# Substitutions in a minibinder against a Hyphomicrobiales nuclease-like protein

The target was a nuclease-like protein from Hyphomicrobiales, possibly a single domain of it.

Target sequence: MILAAFLALLLATPAAAQERIHALDGDTIAVGRERIRIIGLDAPETFDARCPAEKRLGDRATAAMRQMVAQGVSIERAGAKDRYRRTLARVHFRGRDVADIMIERGLAMPYDCLAGYCPRRIDWCAKLGG

Starting binder: DEEDEEFERLFDEAERLLKNKKFEEFVKLLKKVKNRDHRKAFPEEALVMLDLEDLEKVAKYYEKYLPGPYSSFDISPLQ

Here is the predicted structure of the unmutated complex.
Amino acid sequence: MILAAFLALLLATPAAAQERIHALDGDTIAVGRERIRIIGLDAPETFDARCPAEKRLGDRATAAMRQMVAQGVSIERAGAKDRYRRTLARVHFRGRDVADIMIERGLAMPYDCLAGYCPRRIDWCAKLGG
Amino acid sequence: DEEDEEFERLFDEAERLLKNKKFEEFVKLLKKVKNRDHRKAFPEEALVMLDLEDLEKVAKYYEKYLPGPYSSFDISPLQ
């Protein structure tokens, strides 16, 4: 009786809820409540775009990230957060660094902080001609 | 440094407003955040905290108080 009751409890455990991964924009994803800033790229803004070209490219970048996330990505967390409480991570899609994929598609530019120095973010409106 | 401390205070207030469903106040608080990089964190937090029904309410207040021809509170990535 004790062994049967114990086994019944183990067999009755519900399936664990799976947290979905969402693309918040072209360089930021979420796992549940965890916001993740993808290392290696700067994507155009969508919440605070300054011109139509930035908005359009930012929407395309977001859609591309969403498609990769929906097909499955792996997340390599760096063990640190940025000043906005986002986890810093590299993200891979089918064995490739997502930052490289986004840059090859013209949806982002390289963005690397080196030795604590972060370059200025891309002026997308100037780059794209408004 | 002082800007980072102000961000922390405003972000903590924003989380409390979202938790208590004070969405209009949340959007009005966002108007006080002048630094663009700081401001980005606030809609990101709303997107991860709220369900779609509450996000639609935030989007309406965003449109009302923070209209821009090229910027918006976009919930389509979560649909």

All structures and binding effects described here were predicted by computation, not measured.

## Trial 1: positions 37 and 73

Tyrosine in place of binder Asp37, with leucine in place of Phe73, ranked far worse than the starting design. Asp37 had rested against target Tyr84 and formed a salt bridge with Arg121, while Phe73 had touched target Phe47. Tyrosine cannot keep that charge pair, but the variant could not be placed reliably, leaving the cause uncertain.

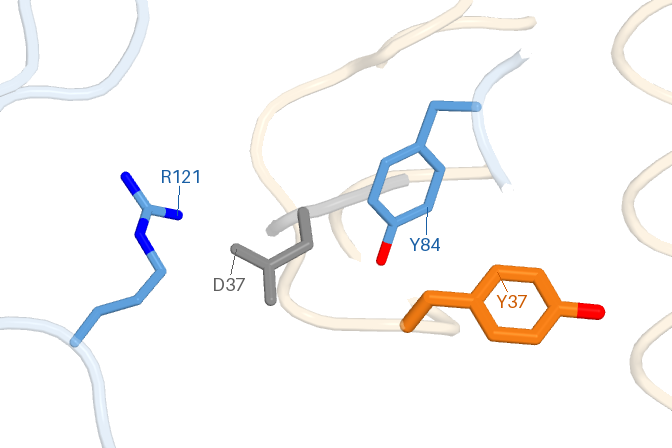
Tyrosine (orange) in place of binder Asp37 (gray) near target Tyr84 and Arg121 (blue), with the variant overlaid on the earlier pose. Here and below, any dashes link polar atoms that lie close in one sampled model; the discussion ignores those that don't recur across predictions.

## Trial 2: positions 76 and 77

Predicted affinity fell sharply with asparagine in place of binder Ser76 and phenylalanine in place of Pro77. In the original loop, Ser76 grazed target Arg66 and Pro77 lay against Thr62. The variant had no dependable binding mode, so neither substitution could be singled out.

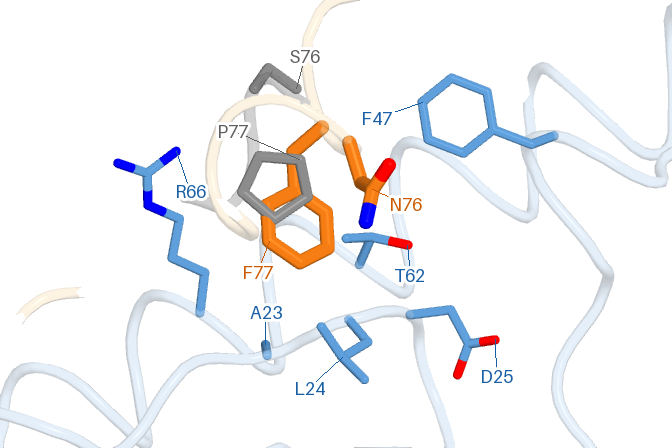
Binder Asn76 and Phe77 near target Leu24, Thr62 and Arg66.

## Trial 3: positions 45 and 47

Tyrosine in place of binder Glu45 and isoleucine in place of Leu47, both in helix 3, were predicted to diminish binding. The salt bridge to target Arg35 gave way to a glancing contact. Isoleucine still reached target Leu24 but no longer Phe47. Either loss may have contributed.

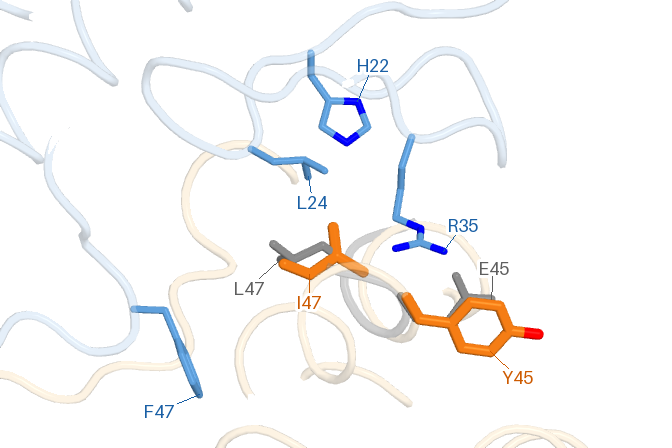
Binder Tyr45 and Ile47 with target Leu24, Arg35 and Phe47.

## Trial 4: positions 37 and 73

With glutamate in place of binder Asp37 and glutamine in place of Phe73, the design ranked far worse. Glutamate stayed against target Tyr84 but lost the Arg121 salt bridge despite keeping its charge. Glutamine left target Phe47 and only brushed Lys55, and neighboring loop contacts rearranged. Side-chain length may matter at 37, although both trials there also removed Phe73.

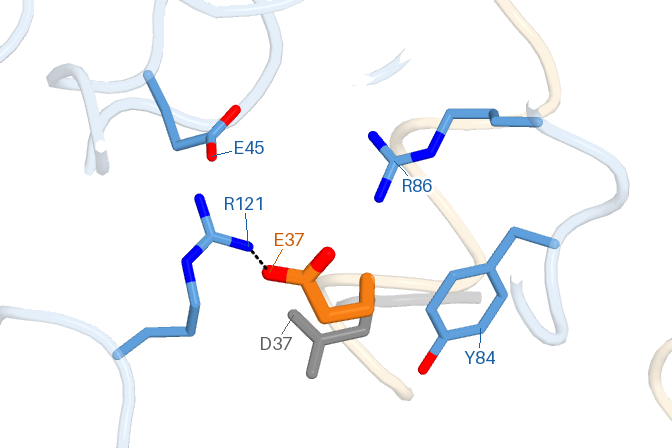
Glutamate in place of binder Asp37 near target Tyr84 and Arg121.

## Trial 5: positions 47 and 49

Valine in place of binder Leu47 and isoleucine in place of Met49 brought a large fall in predicted affinity. Valine retained target Leu24 but lost Phe47, and isoleucine scarcely reached target Arg33, where methionine had packed. The binder shifted, and its Asp4 lost a salt bridge to target Arg83. Beta-branched residues may suit this helix poorly, given their shorter reach and lower helix propensity.

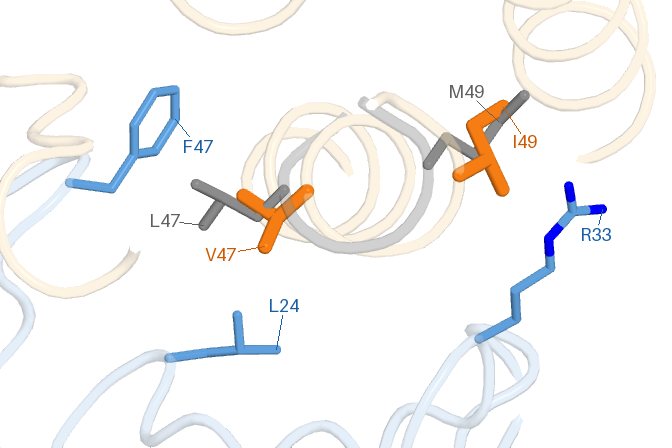
Binder Val47 and Ile49 with target Leu24, Arg33 and Phe47.

## Trial 6: positions 43 and 71

Serine in place of binder Pro43, together with leucine in place of Ser71, was predicted to boost binding. Serine kept proline's contact with target Phe47, while leucine added that ring to the existing contact with Asp48. Binder Asp37 gained a hydrogen bond to target Tyr84, and binder Tyr70 a backbone one to Ala49, though binder Leu47 and Phe73 left target Phe47.

Removing proline may have relaxed helix 3, and leucine offered the ring more nonpolar surface. Both substitutions were carried forward in the best design so far.

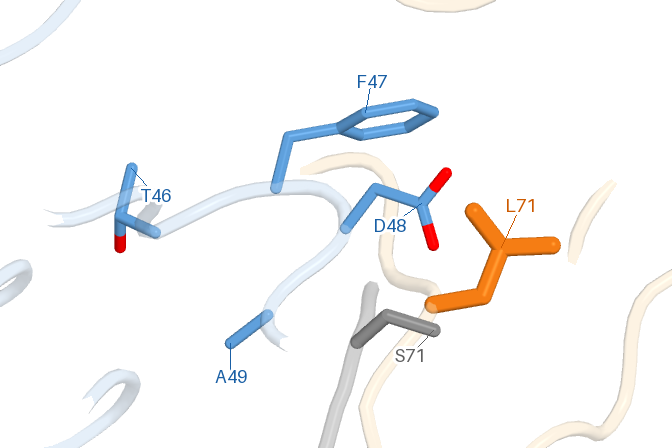
Leucine in place of binder Ser71 beside target Phe47 and Asp48.

## Trial 7: positions 1 and 40

Tyrosine in place of binder Asp1 and leucine in place of Lys40 ranked worse than the best design so far. Lys40 had formed salt bridges with target Asp25, Asp27 and Glu45, whereas leucine merely lay against Phe47. Leaving that acidic cluster without a positive partner was plausibly costly, but Tyr1 also gave up a salt bridge to target Arg83.

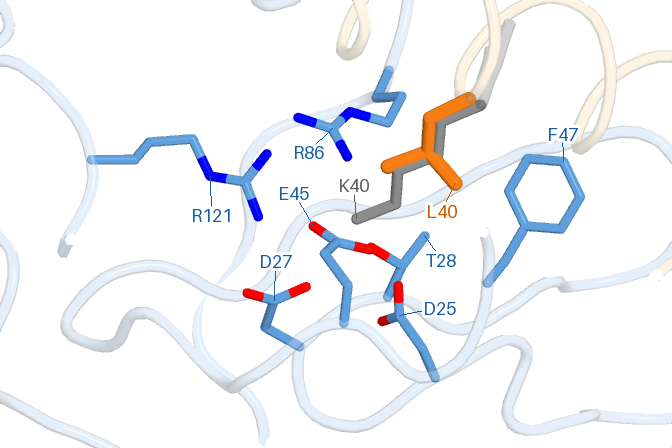
Leucine in place of binder Lys40 near target Asp25, Asp27, Glu45 and Phe47.

## Trial 8: positions 7 and 11

Predicted affinity dropped steeply when helix 1 carried methionine in place of Phe7 and tyrosine in place of Phe11. The two positions still contacted target Tyr84 and Arg85, respectively, and tyrosine added a hydrogen bond to Arg35. Binder Asp1 lost its salt bridge to target Arg83, but the contacts hardly explained so large a fall.

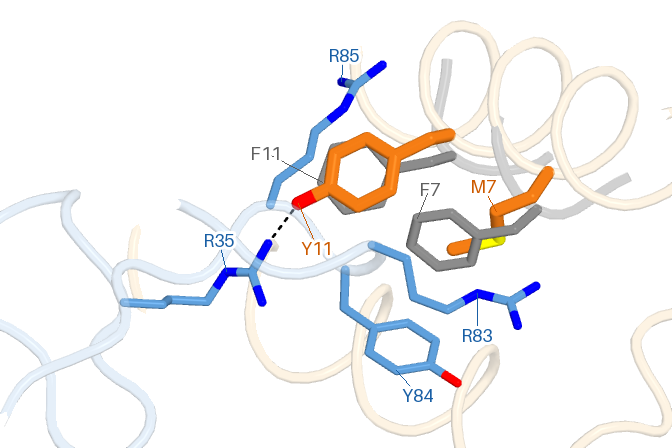
Binder Met7 and Tyr11 with target Arg35, Tyr84 and Arg85.

## Trial 9: positions 36 and 71

Lysine in place of binder Arg36 and serine in place of Leu71 left predicted affinity about level. Lysine touched target Asp48 without arginine's salt bridge or backbone hydrogen bond, and serine only skimmed target Phe47. This tolerance cautioned against crediting Leu71 alone for the earlier gain. Arg36 and Leu71 were retained.

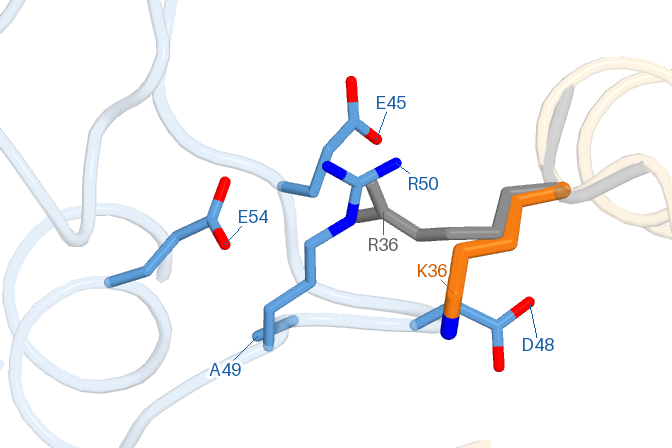
Lysine in place of binder Arg36 near target Asp48 and Arg50.

## Trial 10: positions 40 and 43

The design ranked about the same with arginine in place of binder Lys40 and threonine in place of Ser43. Of lysine's three acidic partners on the target, arginine kept only Glu45, while threonine preserved the Phe47 contact. Positive charge at 40 may matter more than its exact pairings. Neither substitution was kept.

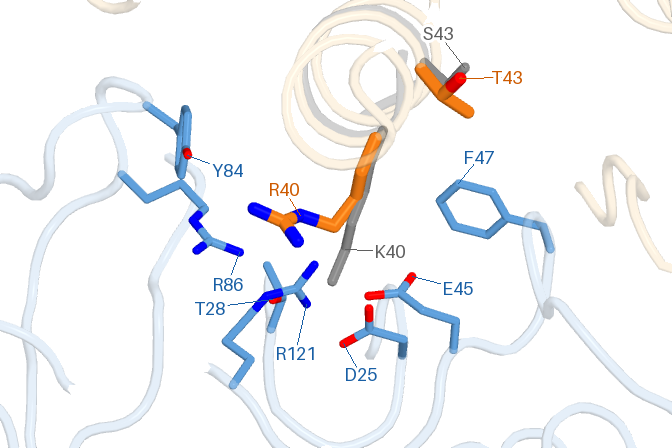
Binder Arg40 and Thr43 near target Asp25, Glu45 and Phe47.

## Trial 11: positions 3 and 11

Alanine in place of binder Glu3 and leucine in place of Phe11 were predicted to diminish binding. Position 3 remained at the fringe of target Arg83, leucine still met Arg85, and binder Glu15 regained a salt bridge there. The contacts offered no clear explanation, though a flat ring may cover arginine better than leucine does.

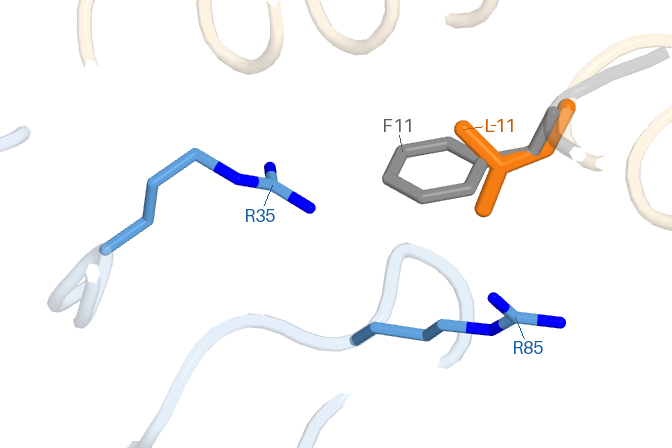
Leucine in place of binder Phe11 near target Arg35 and Arg85.

## Trial 12: positions 7 and 40

Tyrosine in place of binder Phe7, combined with proline in place of Lys40, ranked far worse. No trustworthy complex emerged to show what became of Phe7's contact with target Tyr84 or Lys40's salt bridges. Proline removes the charge and can distort a helix, making it a reasonable but unproven suspect.

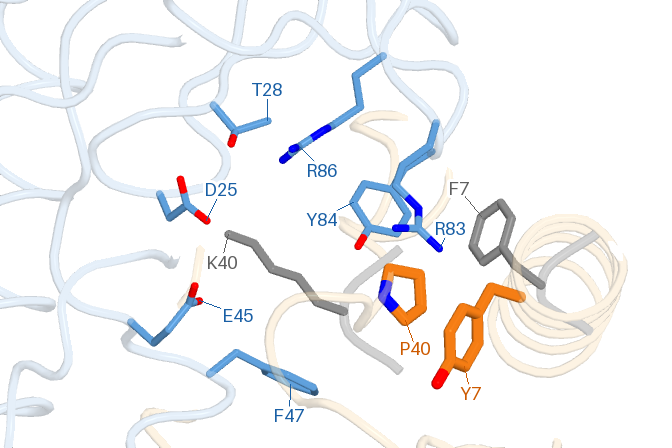
Binder Tyr7 and Pro40 near target Asp25, Glu45 and Tyr84.

## Trial 13: positions 62 and 77

Predicted affinity rose with phenylalanine in place of both binder Tyr62 and Pro77. Position 62, in helix 4, stayed against target Phe47. Proline had by then been touching only target Arg66, but Phe77 reached His22 and Leu24 as well, probably burying more nonpolar surface. Binder Ser72 gained a hydrogen bond to target Lys55, and binder Asp74 a salt bridge to Arg66.

The pair was carried forward in the best design so far. Phe77 had also appeared in trial 2, so its effect apparently depended on the accompanying residues.

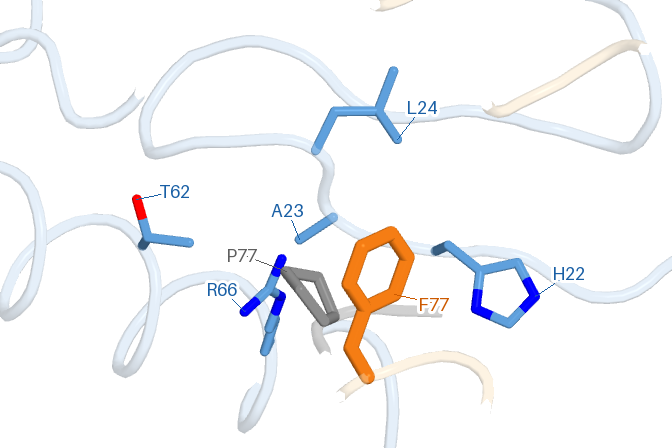
Phenylalanine in place of binder Pro77 with target His22, Leu24 and Arg66.

## Trial 14: positions 8 and 44

Phenylalanine in place of binder Glu8 and lysine in place of Glu44 were predicted to diminish binding greatly. Phenylalanine touched target Arg85 without the former salt bridge. Lysine paired with target Asp25, which had been unfavorably close to the glutamate, but gave up the Arg35 salt bridge. Relieving that repulsion apparently could not offset losing two arginine pairings.

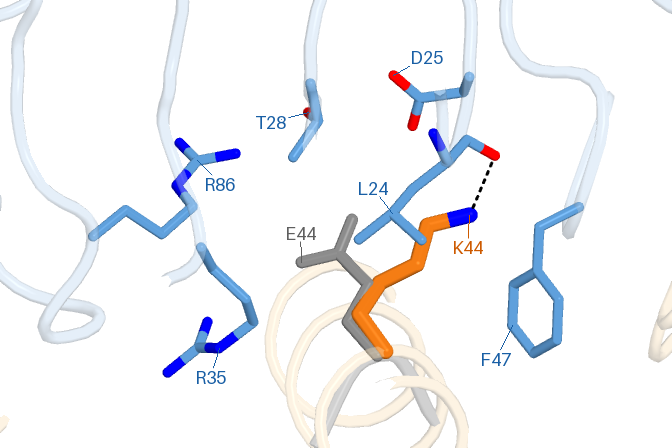
Lysine in place of binder Glu44 near target Leu24, Asp25 and Arg35.

## Trial 15: positions 7 and 44

With methionine in place of binder Phe7 and proline in place of Glu44, predicted affinity fell far below that of the best design so far. Methionine retained target Tyr84, but proline exchanged Leu24 and Arg35 for Phe47. Binder Lys40 and Glu45 also lost salt bridges to target Asp27 and Arg33, respectively, suggesting a disturbed helix 3. Met7 had featured in another large fall, however, and might share responsibility.

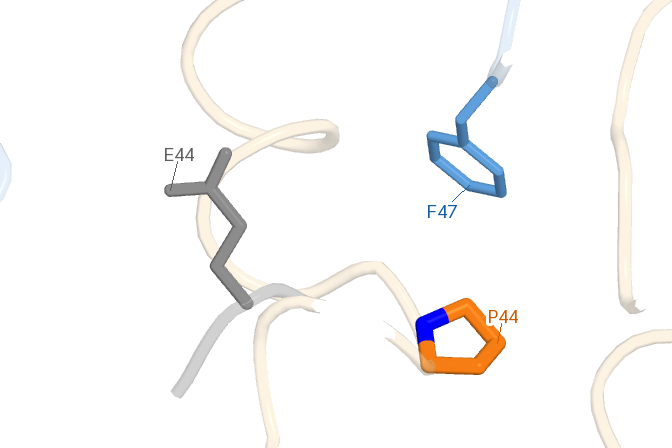
Proline in place of binder Glu44 near target Phe47, with the earlier binder overlaid on the new pose.

## Trial 16: positions 7 and 71

Leucine in place of binder Phe7 and histidine in place of Leu71 ranked worse. Leu7 touched target Arg83 as well as Tyr84, while histidine hydrogen-bonded to target Asp48 but left Phe47. Binder Glu45 and Met49 both lost target Arg33. Since serine had been tolerated at 71, the missing ring at 7 was a plausible contributor.

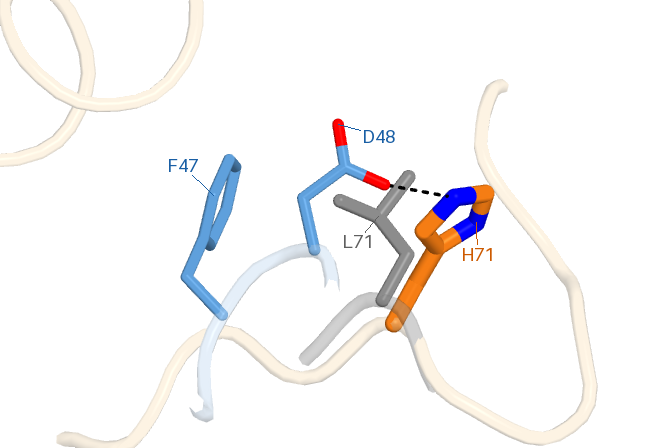
Histidine in place of binder Leu71 beside target Phe47 and Asp48.

## Trial 17: positions 4 and 12

Glutamate in place of both binder Asp4 and Asp12 made little difference to predicted affinity. Their respective salt bridges to target Arg83 and Arg85 disappeared, suggesting that these pairings were individually dispensable on an already acidic helix. The substitutions were not kept.

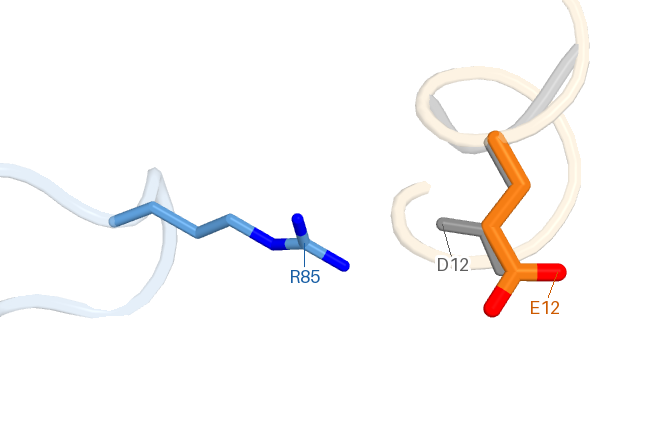
Glutamate in place of binder Asp12 near target Arg85.

## The final design and what the target wants

The overall best came from trial 13. It carried Ser43, Phe62, Leu71 and Phe77, ranked far better than the start, and had a confidently predicted interface.

Final binder: DEEDEEFERLFDEAERLLKNKKFEEFVKLLKKVKNRDHRKAFSEEALVMLDLEDLEKVAKYFEKYLPGPYLSFDISFLQ

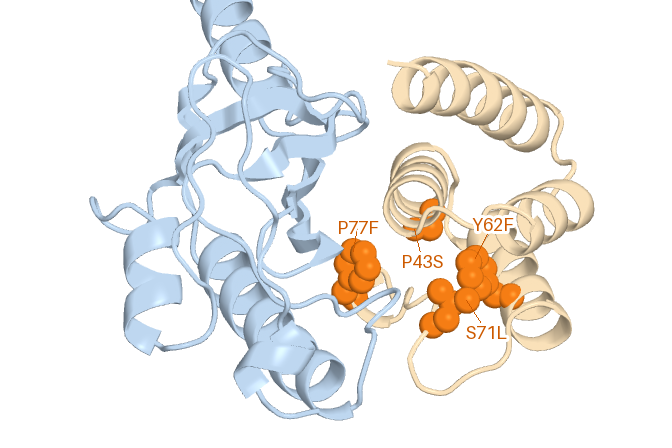
The final complex, with the target pale blue, the binder pale orange and the substituted side chains as orange spheres.

Because substitutions came in pairs, preferences at single positions remain inferences. The predictions favored a helix 3 with complementary charges: a positive residue at 40 for the target's Asp25, Asp27 and Glu45 cluster, aspartate at 37 for Tyr84 and Arg121, and glutamates at 44 and 45 for Arg35 and Arg33. On helix 1, they favored phenylalanines at 7 and 11 against target Tyr84 and Arg85, with an acid at 8.

Around target Phe47, the favored binder residues were serine or threonine at 43, phenylalanine at 62 and leucine at 71, though serine at 71 was tolerated. Binder Leu47 and Phe77 covered target Leu24, and binder Met49 lay along Arg33.

The predictions argued against proline at 40 or 44, stripping or reversing the central charges, beta-branched residues at 47 and 49, and replacing Phe7 or Phe11.